The target, a cupin type-2 domain-containing protein from the TACK group: MLSFQLDSLQSKELSKDVLVRLVHGTELTLNYFELKNQDVKIQFHTHPVEHLVVVLEGKLEFIFETQKLILKKKDCLFVPAKTRHTAQVINGPVKALEIYPAAKDEYYNK

The starting binder, an antibody Fv: VH: EVQLQQSGAELVKPGASVKLSCTASGFTFQVSAMHWVKQRPEKGLEWIGRILPYNGRTKYDPKFQDKATITADTSSNTAYLQLSSLTSEDTAVYYCAGQEFFALDYWGQGTTLTVSS VL: DIQMTQSPASLSASVGETVTITCRASGNIYGKLAWYQQKQGKSPQLLVYNANSLEDGVPSRFSGSGSGTQYSLKINSLQPEDFGSYYCQHYLSSPWTFGGGTKLEIK

The predicted pose of the binder on its target:
Amino acid sequence: MLSFQLDSLQSKELSKDVLVRLVHGTELTLNYFELKNQDVKIQFHTHPVEHLVVVLEGKLEFIFETQKLILKKKDCLFVPAKTRHTAQVINGPVKALEIYPAAKDEYYNK
Amino acid sequence: EVQLQQSGAELVKPGASVKLSCTASGFTFQVSAMHWVKQRPEKGLEWIGRILPYNGRTKYDPKFQDKATITADTSSNTAYLQLSSLTSEDTAVYYCAGQEFFALDYWGQGTTLTVSS
Amino acid sequence: DIQMTQSPASLSASVGETVTITCRASGNIYGKLAWYQQKQGKSPQLLVYNANSLEDGVPSRFSGSGSGTQYSLKINSLQPEDFGSYYCQHYLSSPWTFGGGTKLEIK
Repeated sequence: MLSFQLDSLQSKELSKDVLVRLVHGTELTLNYFELKNQDVKIQFHTHPVEHLVVVLEGKLEFIFETQKLILKKKDCLFVPAKTRHTAQVINGPVKALEIYPAAKDEYYNK
Repeated sequence: EVQLQQSGAELVKPGASVKLSCTASGFTFQVSAMHWVKQRPEKGLEWIGRILPYNGRTKYDPKFQDKATITADTSSNTAYLQLSSLTSEDTAVYYCAGQEFFALDYWGQGTTLTVSS
Repeated sequence: DIQMTQSPASLSASVGETVTITCRASGNIYGKLAWYQQKQGKSPQLLVYNANSLEDGVPSRFSGSGSGTQYSLKINSLQPEDFGSYYCQHYLSSPWTFGGGTKLEIK
């Protein structure tokens, strides 16, 4: 059993006003991220595995090739594997969880 | 300040076993992953495997699966690498490395293992 | 398993020069790539993660780039402290693998 407090985790600043905190489980990785500034934008990217996103605070827009989705507090989104997307802050600061299969378990990348 | 302190150099004979240690401080050991990396003289880096300290689960490169056993003790924040049936090919520097974020964020000072008849 | 092919294996350059080291993955690694620096007699140190993000404390003359299977580390205006060995490494899937390394020597 492992329990922890999100705000007590060590943080790393990926870029200006983008903080991450990671927990490495056996099957899942959790990323608690903060976007501190109203003008933060995440560049287009893809992931080899599905991600679950849960917004805890603020509003975050996800932009896919085919649609845009705005997530606010308690909104959740499954982003399918290999789906190109970007995100930007609509109403910040944003605090959110990103949960995905542990990268060290390669069940999804045959 | 993060520190990974490794055990001292070892000189051993072929066929023996050895257990190397790596003690961590300055980060949350239980939510991290601990890795071991081999470097032979004038050769590159080889990933051996990693352990999740909170439950002891491991992954290995297949070429080390029958050579290496990685363990951890969360009460002492220490990871271990046991190497069995030593040969001259096991002569190397062995690093522990801590993964708190995405890559190998923290590295120990290395432990030199010499396997000599 | 994903293999990393790093080039060149060795490189001689003068202080003030700009150098580029490349790394090719045998399959898409989705930007899950790190660069490490190892100075003579020292342990490796993380320079770049996620292909293009600088680790804290790394000088801005270092930059990483690439996507898919092709990645590069660029060092602008080489300084005396930059000489040593450089390794790329993917962390997409087990096993994690390193490139063969690049030894950067002063000319």

The site centred on the target's strand residues K12 to S15, V20 and L22 to H24, with nearby loops and the stretch from A103 to Y108 around them. At the start, CDR-H1 and CDR-H3 formed backbone hydrogen bonds with target H24, CDR-H2 covered G25 and T26, and VL reached K12, L14, H47 and P48. Binder residues are marked VH or VL, unmarked residues belong to the target, and numbering is sequential along each chain. All structures and effects on binding described here were computed, not measured.

The first design combined VH V31L and VH Q99D. The valine had touched L2 and V23 and shared a backbone hydrogen bond with H24, against which the glutamine also rested. The result was a large predicted loss. No reliable binding mode emerged, so contacts could not explain it, and neither substitution could be blamed alone.

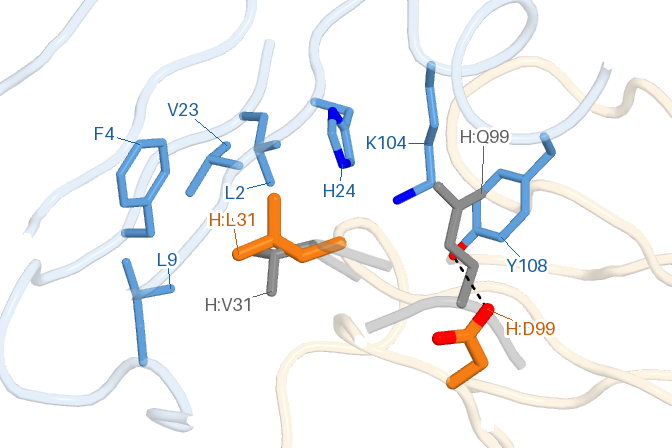
VH V31L and VH Q99D are shown near target L2, V23 and H24, with old side chains gray, new ones orange and target residues blue. Here and below, any dashes link polar atoms that lie close in one sampled model; the text goes by what most predictions agree on, which may be fewer bonds.

VL E55A, again made on the starting design, replaced a CDR-L2 glutamate that formed a salt bridge with K12. The calculation disfavored it. Alanine made no lasting contact, and K12 paired with VL D56 instead, apparently an inferior partner.

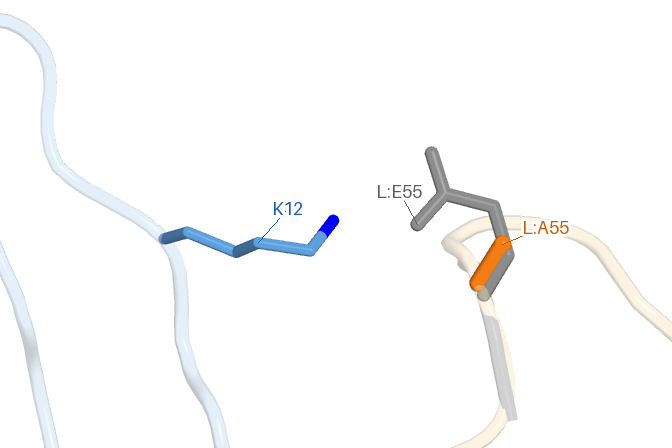
VL E55A is shown with target K12.

VH Y54V changed a CDR-H2 tyrosine that lay against L2 and G25 and hydrogen-bonded to the T26 backbone. It was predicted to be very harmful, and the antibody could no longer be placed with confidence. A short, branched valine probably supplied neither the ring's broad surface nor its polar reach.

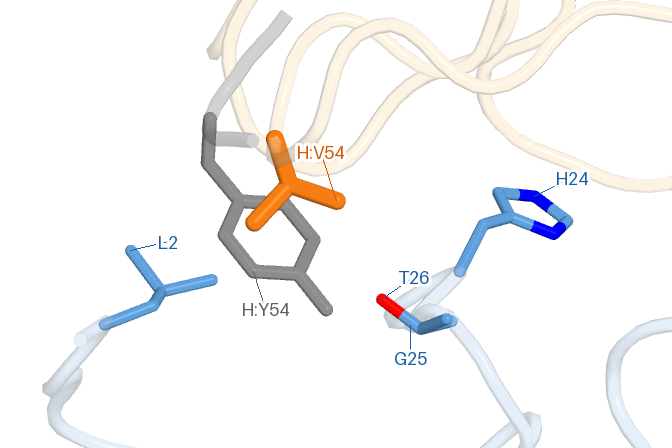
VH Y54V is shown with target L2, G25 and T26.

VL L92F enlarged a CDR-L3 leucine that only grazed P48 and A103. The substitution was predicted to be harmless, but offered no advantage and was not kept. Phenylalanine settled against P48, and VH K59 against K104, showing that added contacts need not improve a design.

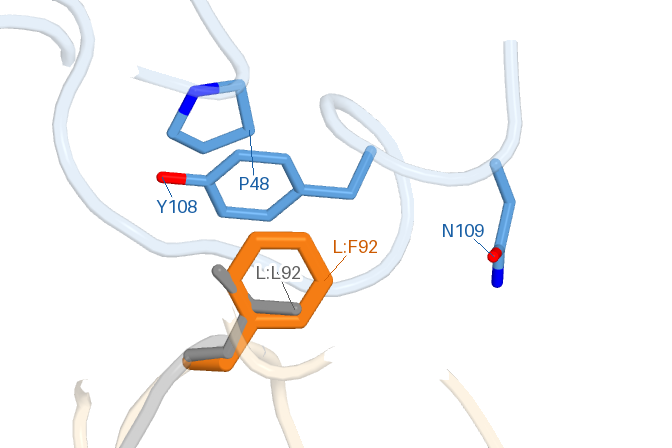
VL L92F is shown with target P48, Y108 and N109.

In CDR-H2, VH K59F replaced a lysine at the fringe of K104 and D105. This brought a predicted gain and became the best design so far. The ring packed against K104, while VH R50 and VL S94 gained hydrogen bonds to the A103 backbone. A lysine offers a long hydrocarbon stem as well as a charge, and K104 probably suited an aromatic neighbour better than another cation.

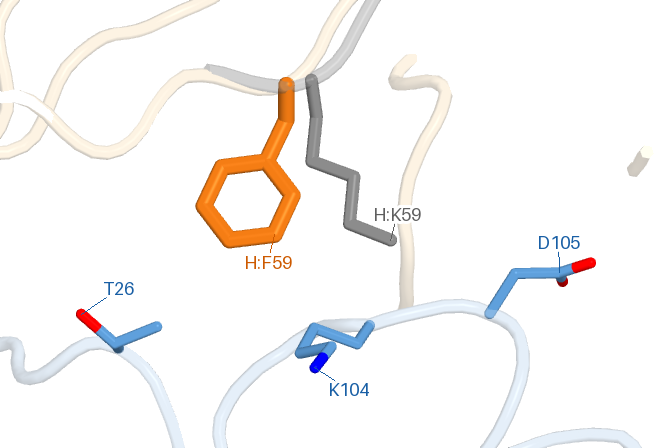
VH K59F is shown with target T26, K104 and D105.

On that background came VH R50Y and VL Y49W. The arginine had bonded to the A103 backbone, and the framework tyrosine had leaned on K12 and L14. Together they gave a predicted loss. Tryptophan added contact with E13, but the new tyrosine scarcely reached A103, and VL S94 also lost a hydrogen bond there. Weaker bonding around A103 may have outweighed the extra packing, although the substitutions were not separated.

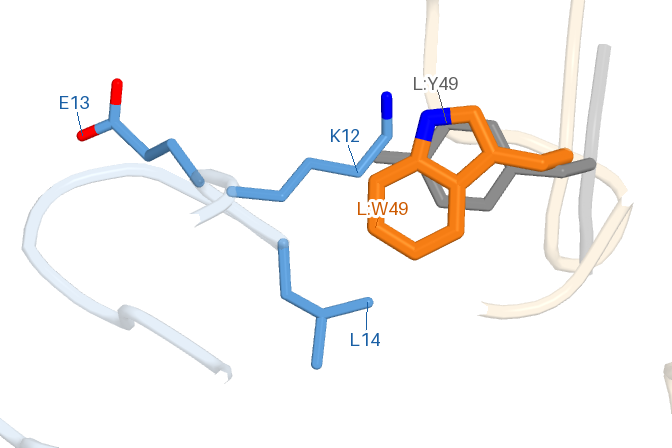
VL Y49W is shown with target K12, E13 and L14.

VL L92F was then tried with VH F59 present, where the leucine now rested on Y108. This time it was predicted to be harmful. Phenylalanine took up P48 instead of Y108, VH F59 shifted from K104 to D105, and VH R50 lost its bond to A103. The leucine had apparently acquired a useful role, so the same substitution now carried a cost.

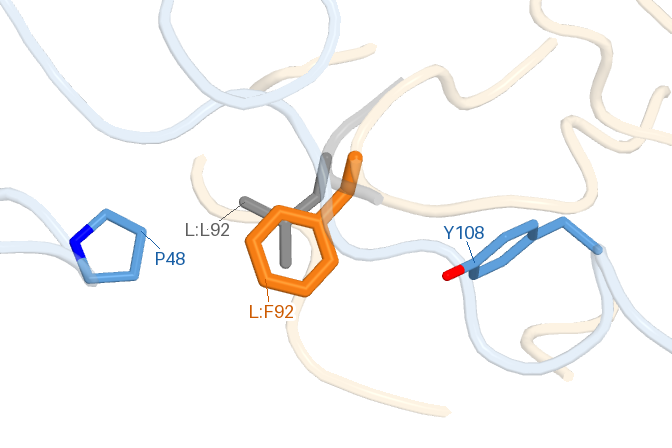
VL L92F is shown with target P48 and Y108.

VH R57H replaced a CDR-H2 arginine that touched T26 and lay near the positive charge of K104. The calculation favored the histidine, and it was carried forward. Contact with T26 remained while the like-charge pairing disappeared, suggesting that a shorter, mostly neutral side chain relieved repulsion.

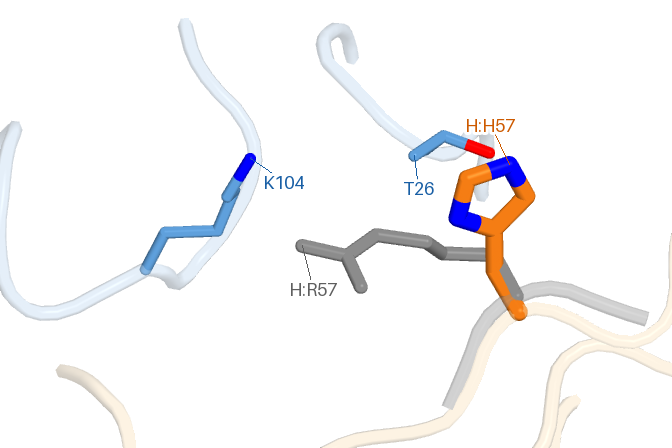
VH R57H is shown with target T26 and K104.

The next design paired VH L52H with VL S94D. The leucine had covered G25 and T26, and the serine had hydrogen-bonded to the A103 backbone. The pair was predicted to be helpful, and both joined the best design so far. Histidine kept the leucine's contacts, packed against H24 and bonded to its backbone. Aspartate retained only the main-chain bond to A103, and the bonds from VH R50 to A103 and VH N55 to T26 disappeared. A ring able both to pack and to hydrogen-bond plausibly suited this exposed backbone, but the credit could not be divided.

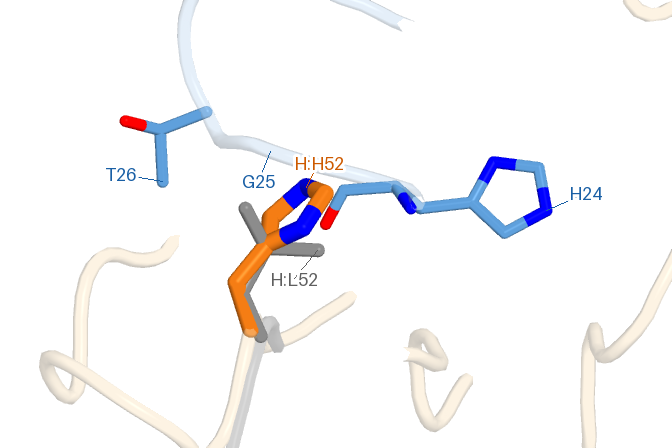
VH L52H is shown with target H24, G25 and T26.

VH Q99A trimmed the CDR-H3 glutamine that rested against H24. A large predicted loss followed. Alanine hardly reached H24, and VL D94 lost its backbone bond to A103, although VH F102 gained contact with K12. The glutamine's length probably helped seat the antibody over the centre of the site.

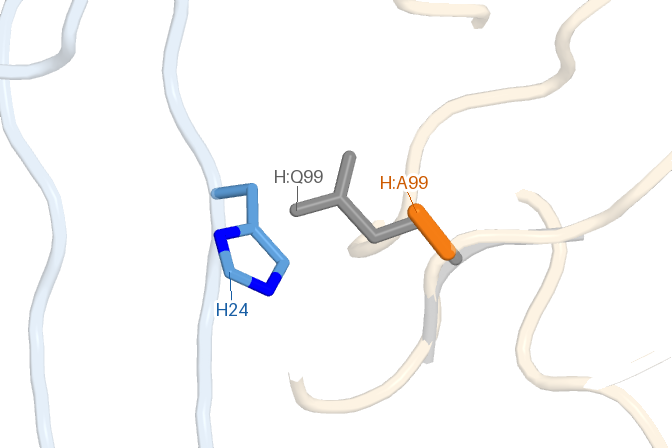
VH Q99A is shown with target H24.

VH T28A and VH Q99N together changed a CDR-H1 threonine that brushed Q10 and the same glutamine beside H24. This design was strongly disfavored and yielded no dependable model of the complex. The threonine's share was unknown, but aspartate, alanine and asparagine are all shorter than glutamine, and each had accompanied a large predicted loss.

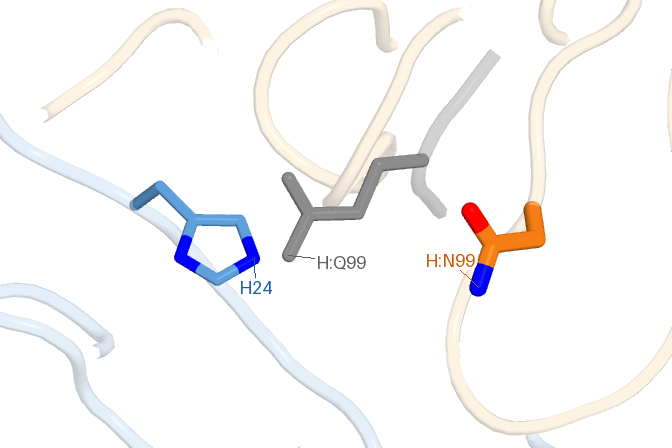
VH Q99N is shown with target H24.

VH H52L restored the original leucine, alongside VL Y30D in CDR-L1. The histidine had spanned H24 to T26, and the tyrosine had lain against H47 and P48. The combination was predicted to be very harmful. Leucine lost the packing and hydrogen bond at H24, and aspartate touched only P48. Both patches probably suffered, and the returning bond from VH N55 to T26 did not compensate.

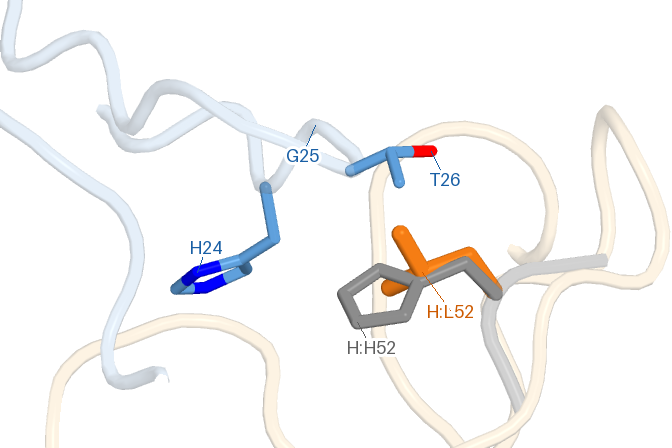
VH H52L is shown with target H24, G25 and T26.

VH V31Y enlarged the CDR-H1 valine that sat among L2, L9 and V23 and bonded through its backbone to H24. The calculation was essentially indifferent, so valine stayed. Tyrosine preserved those contacts and reached F4, while VH Q30 gained contact with L2 and VH E100 lost it with Q10. This tolerance of bulk suggested that VH Q99D had been the more damaging half of the first design.

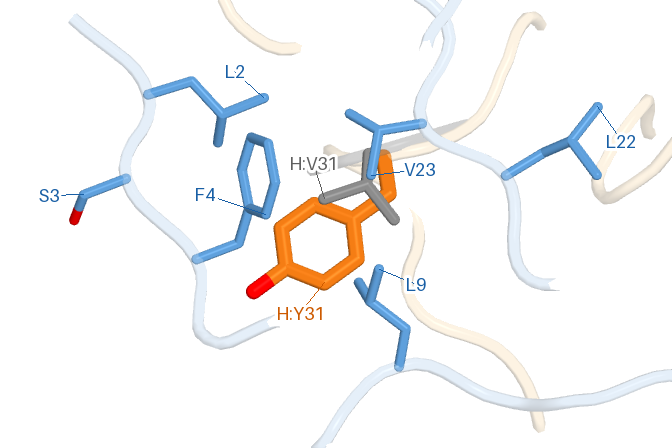
VH V31Y is shown with target L2, F4, L9 and V23.

VL Y30L altered only the tyrosine lying against H47 and P48. It produced a predicted loss. Like aspartate before it, leucine kept P48 but missed H47, so spanning this loop seemed to require the larger aromatic side chain, beyond mere hydrophobicity.

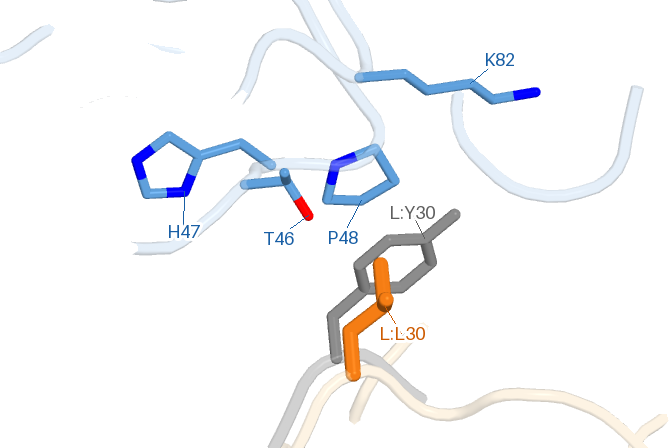
VL Y30L is shown with target T46, H47, P48 and K82.

VH T58S and VL S53K changed a CDR-H2 threonine with no persistent target contact and a CDR-L2 serine that skimmed L14. The result was a predicted gain, and both were kept. The new VH serine stayed clear of the target, the lysine packed against L14, and VH N55 regained its bond to T26. Lysine's hydrocarbon stem may have covered the leucine better, though an indirect effect of VH T58S remained possible.

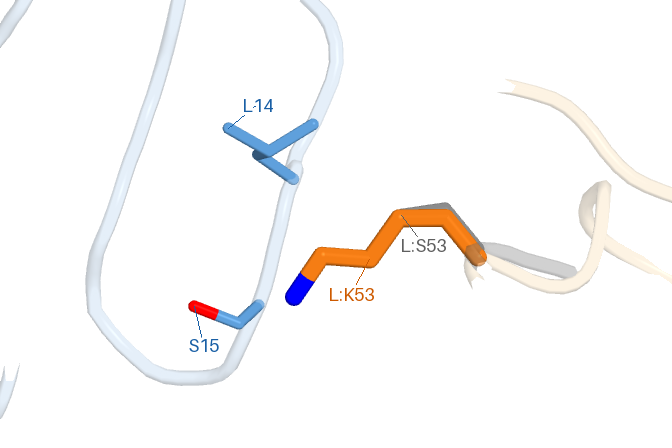
VL S53K is shown with target L14 and S15.

VH H52N replaced the histidine that packed along H24, G25 and T26 and bonded to the H24 backbone. The calculation strongly disfavored it. The antibody adopted a different orientation, with asparagine bonding to D105. Hydrogen-bonding ability alone was apparently insufficient without the packing that histidine, and to a lesser extent leucine, had provided.

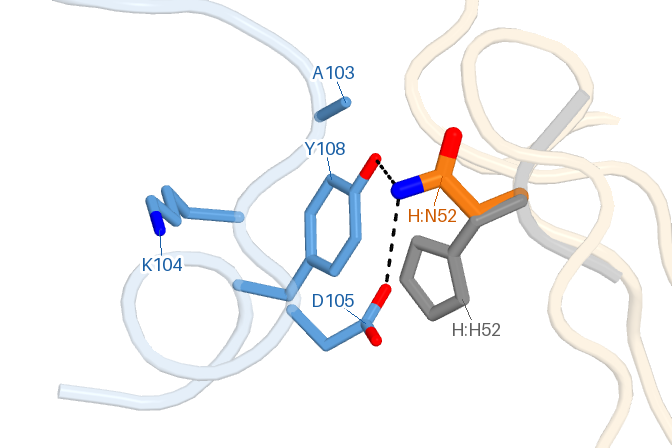
VH H52N is shown with target A103, K104, D105 and Y108, with the old binder superimposed on the new pose.

The best design overall carried VH L52H, R57H, T58S and K59F together with VL S53K and S94D. It showed a large predicted gain over the start, and its interface was modelled with confidence.

Its sequence: VH: EVQLQQSGAELVKPGASVKLSCTASGFTFQVSAMHWVKQRPEKGLEWIGRIHPYNGHSFYDPKFQDKATITADTSSNTAYLQLSSLTSEDTAVYYCAGQEFFALDYWGQGTTLTVSS VL: DIQMTQSPASLSASVGETVTITCRASGNIYGKLAWYQQKQGKSPQLLVYNANKLEDGVPSRFSGSGSGTQYSLKINSLQPEDFGSYYCQHYLSDPWTFGGGTKLEIK

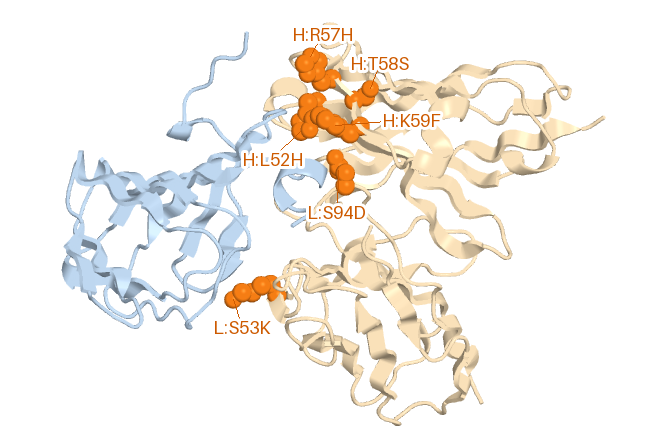
The whole final complex is shown with the target pale blue, the binder pale orange and side chains that differ from the start as orange spheres.

Above all, the predictions favored close coverage of target H24 to T26: a full-length glutamine at VH 99, a histidine that could both pack and hydrogen-bond at VH 52, and a tyrosine at VH 54. Smaller replacements at these positions accompanied large predicted losses. Near K104, the calculation preferred uncharged rings at VH 57 and VH 59 to positive side chains. Further out, it favored an aromatic residue at VL 30 across H47 and P48, a glutamate at VL 55 opposite K12, a leucine at VL 92 against Y108, and possibly a long side chain at VL 53 over L14. Extra bulk was tolerated at VH 31 but brought no predicted benefit, and it was best avoided where it displaced existing contacts around A103 and Y108.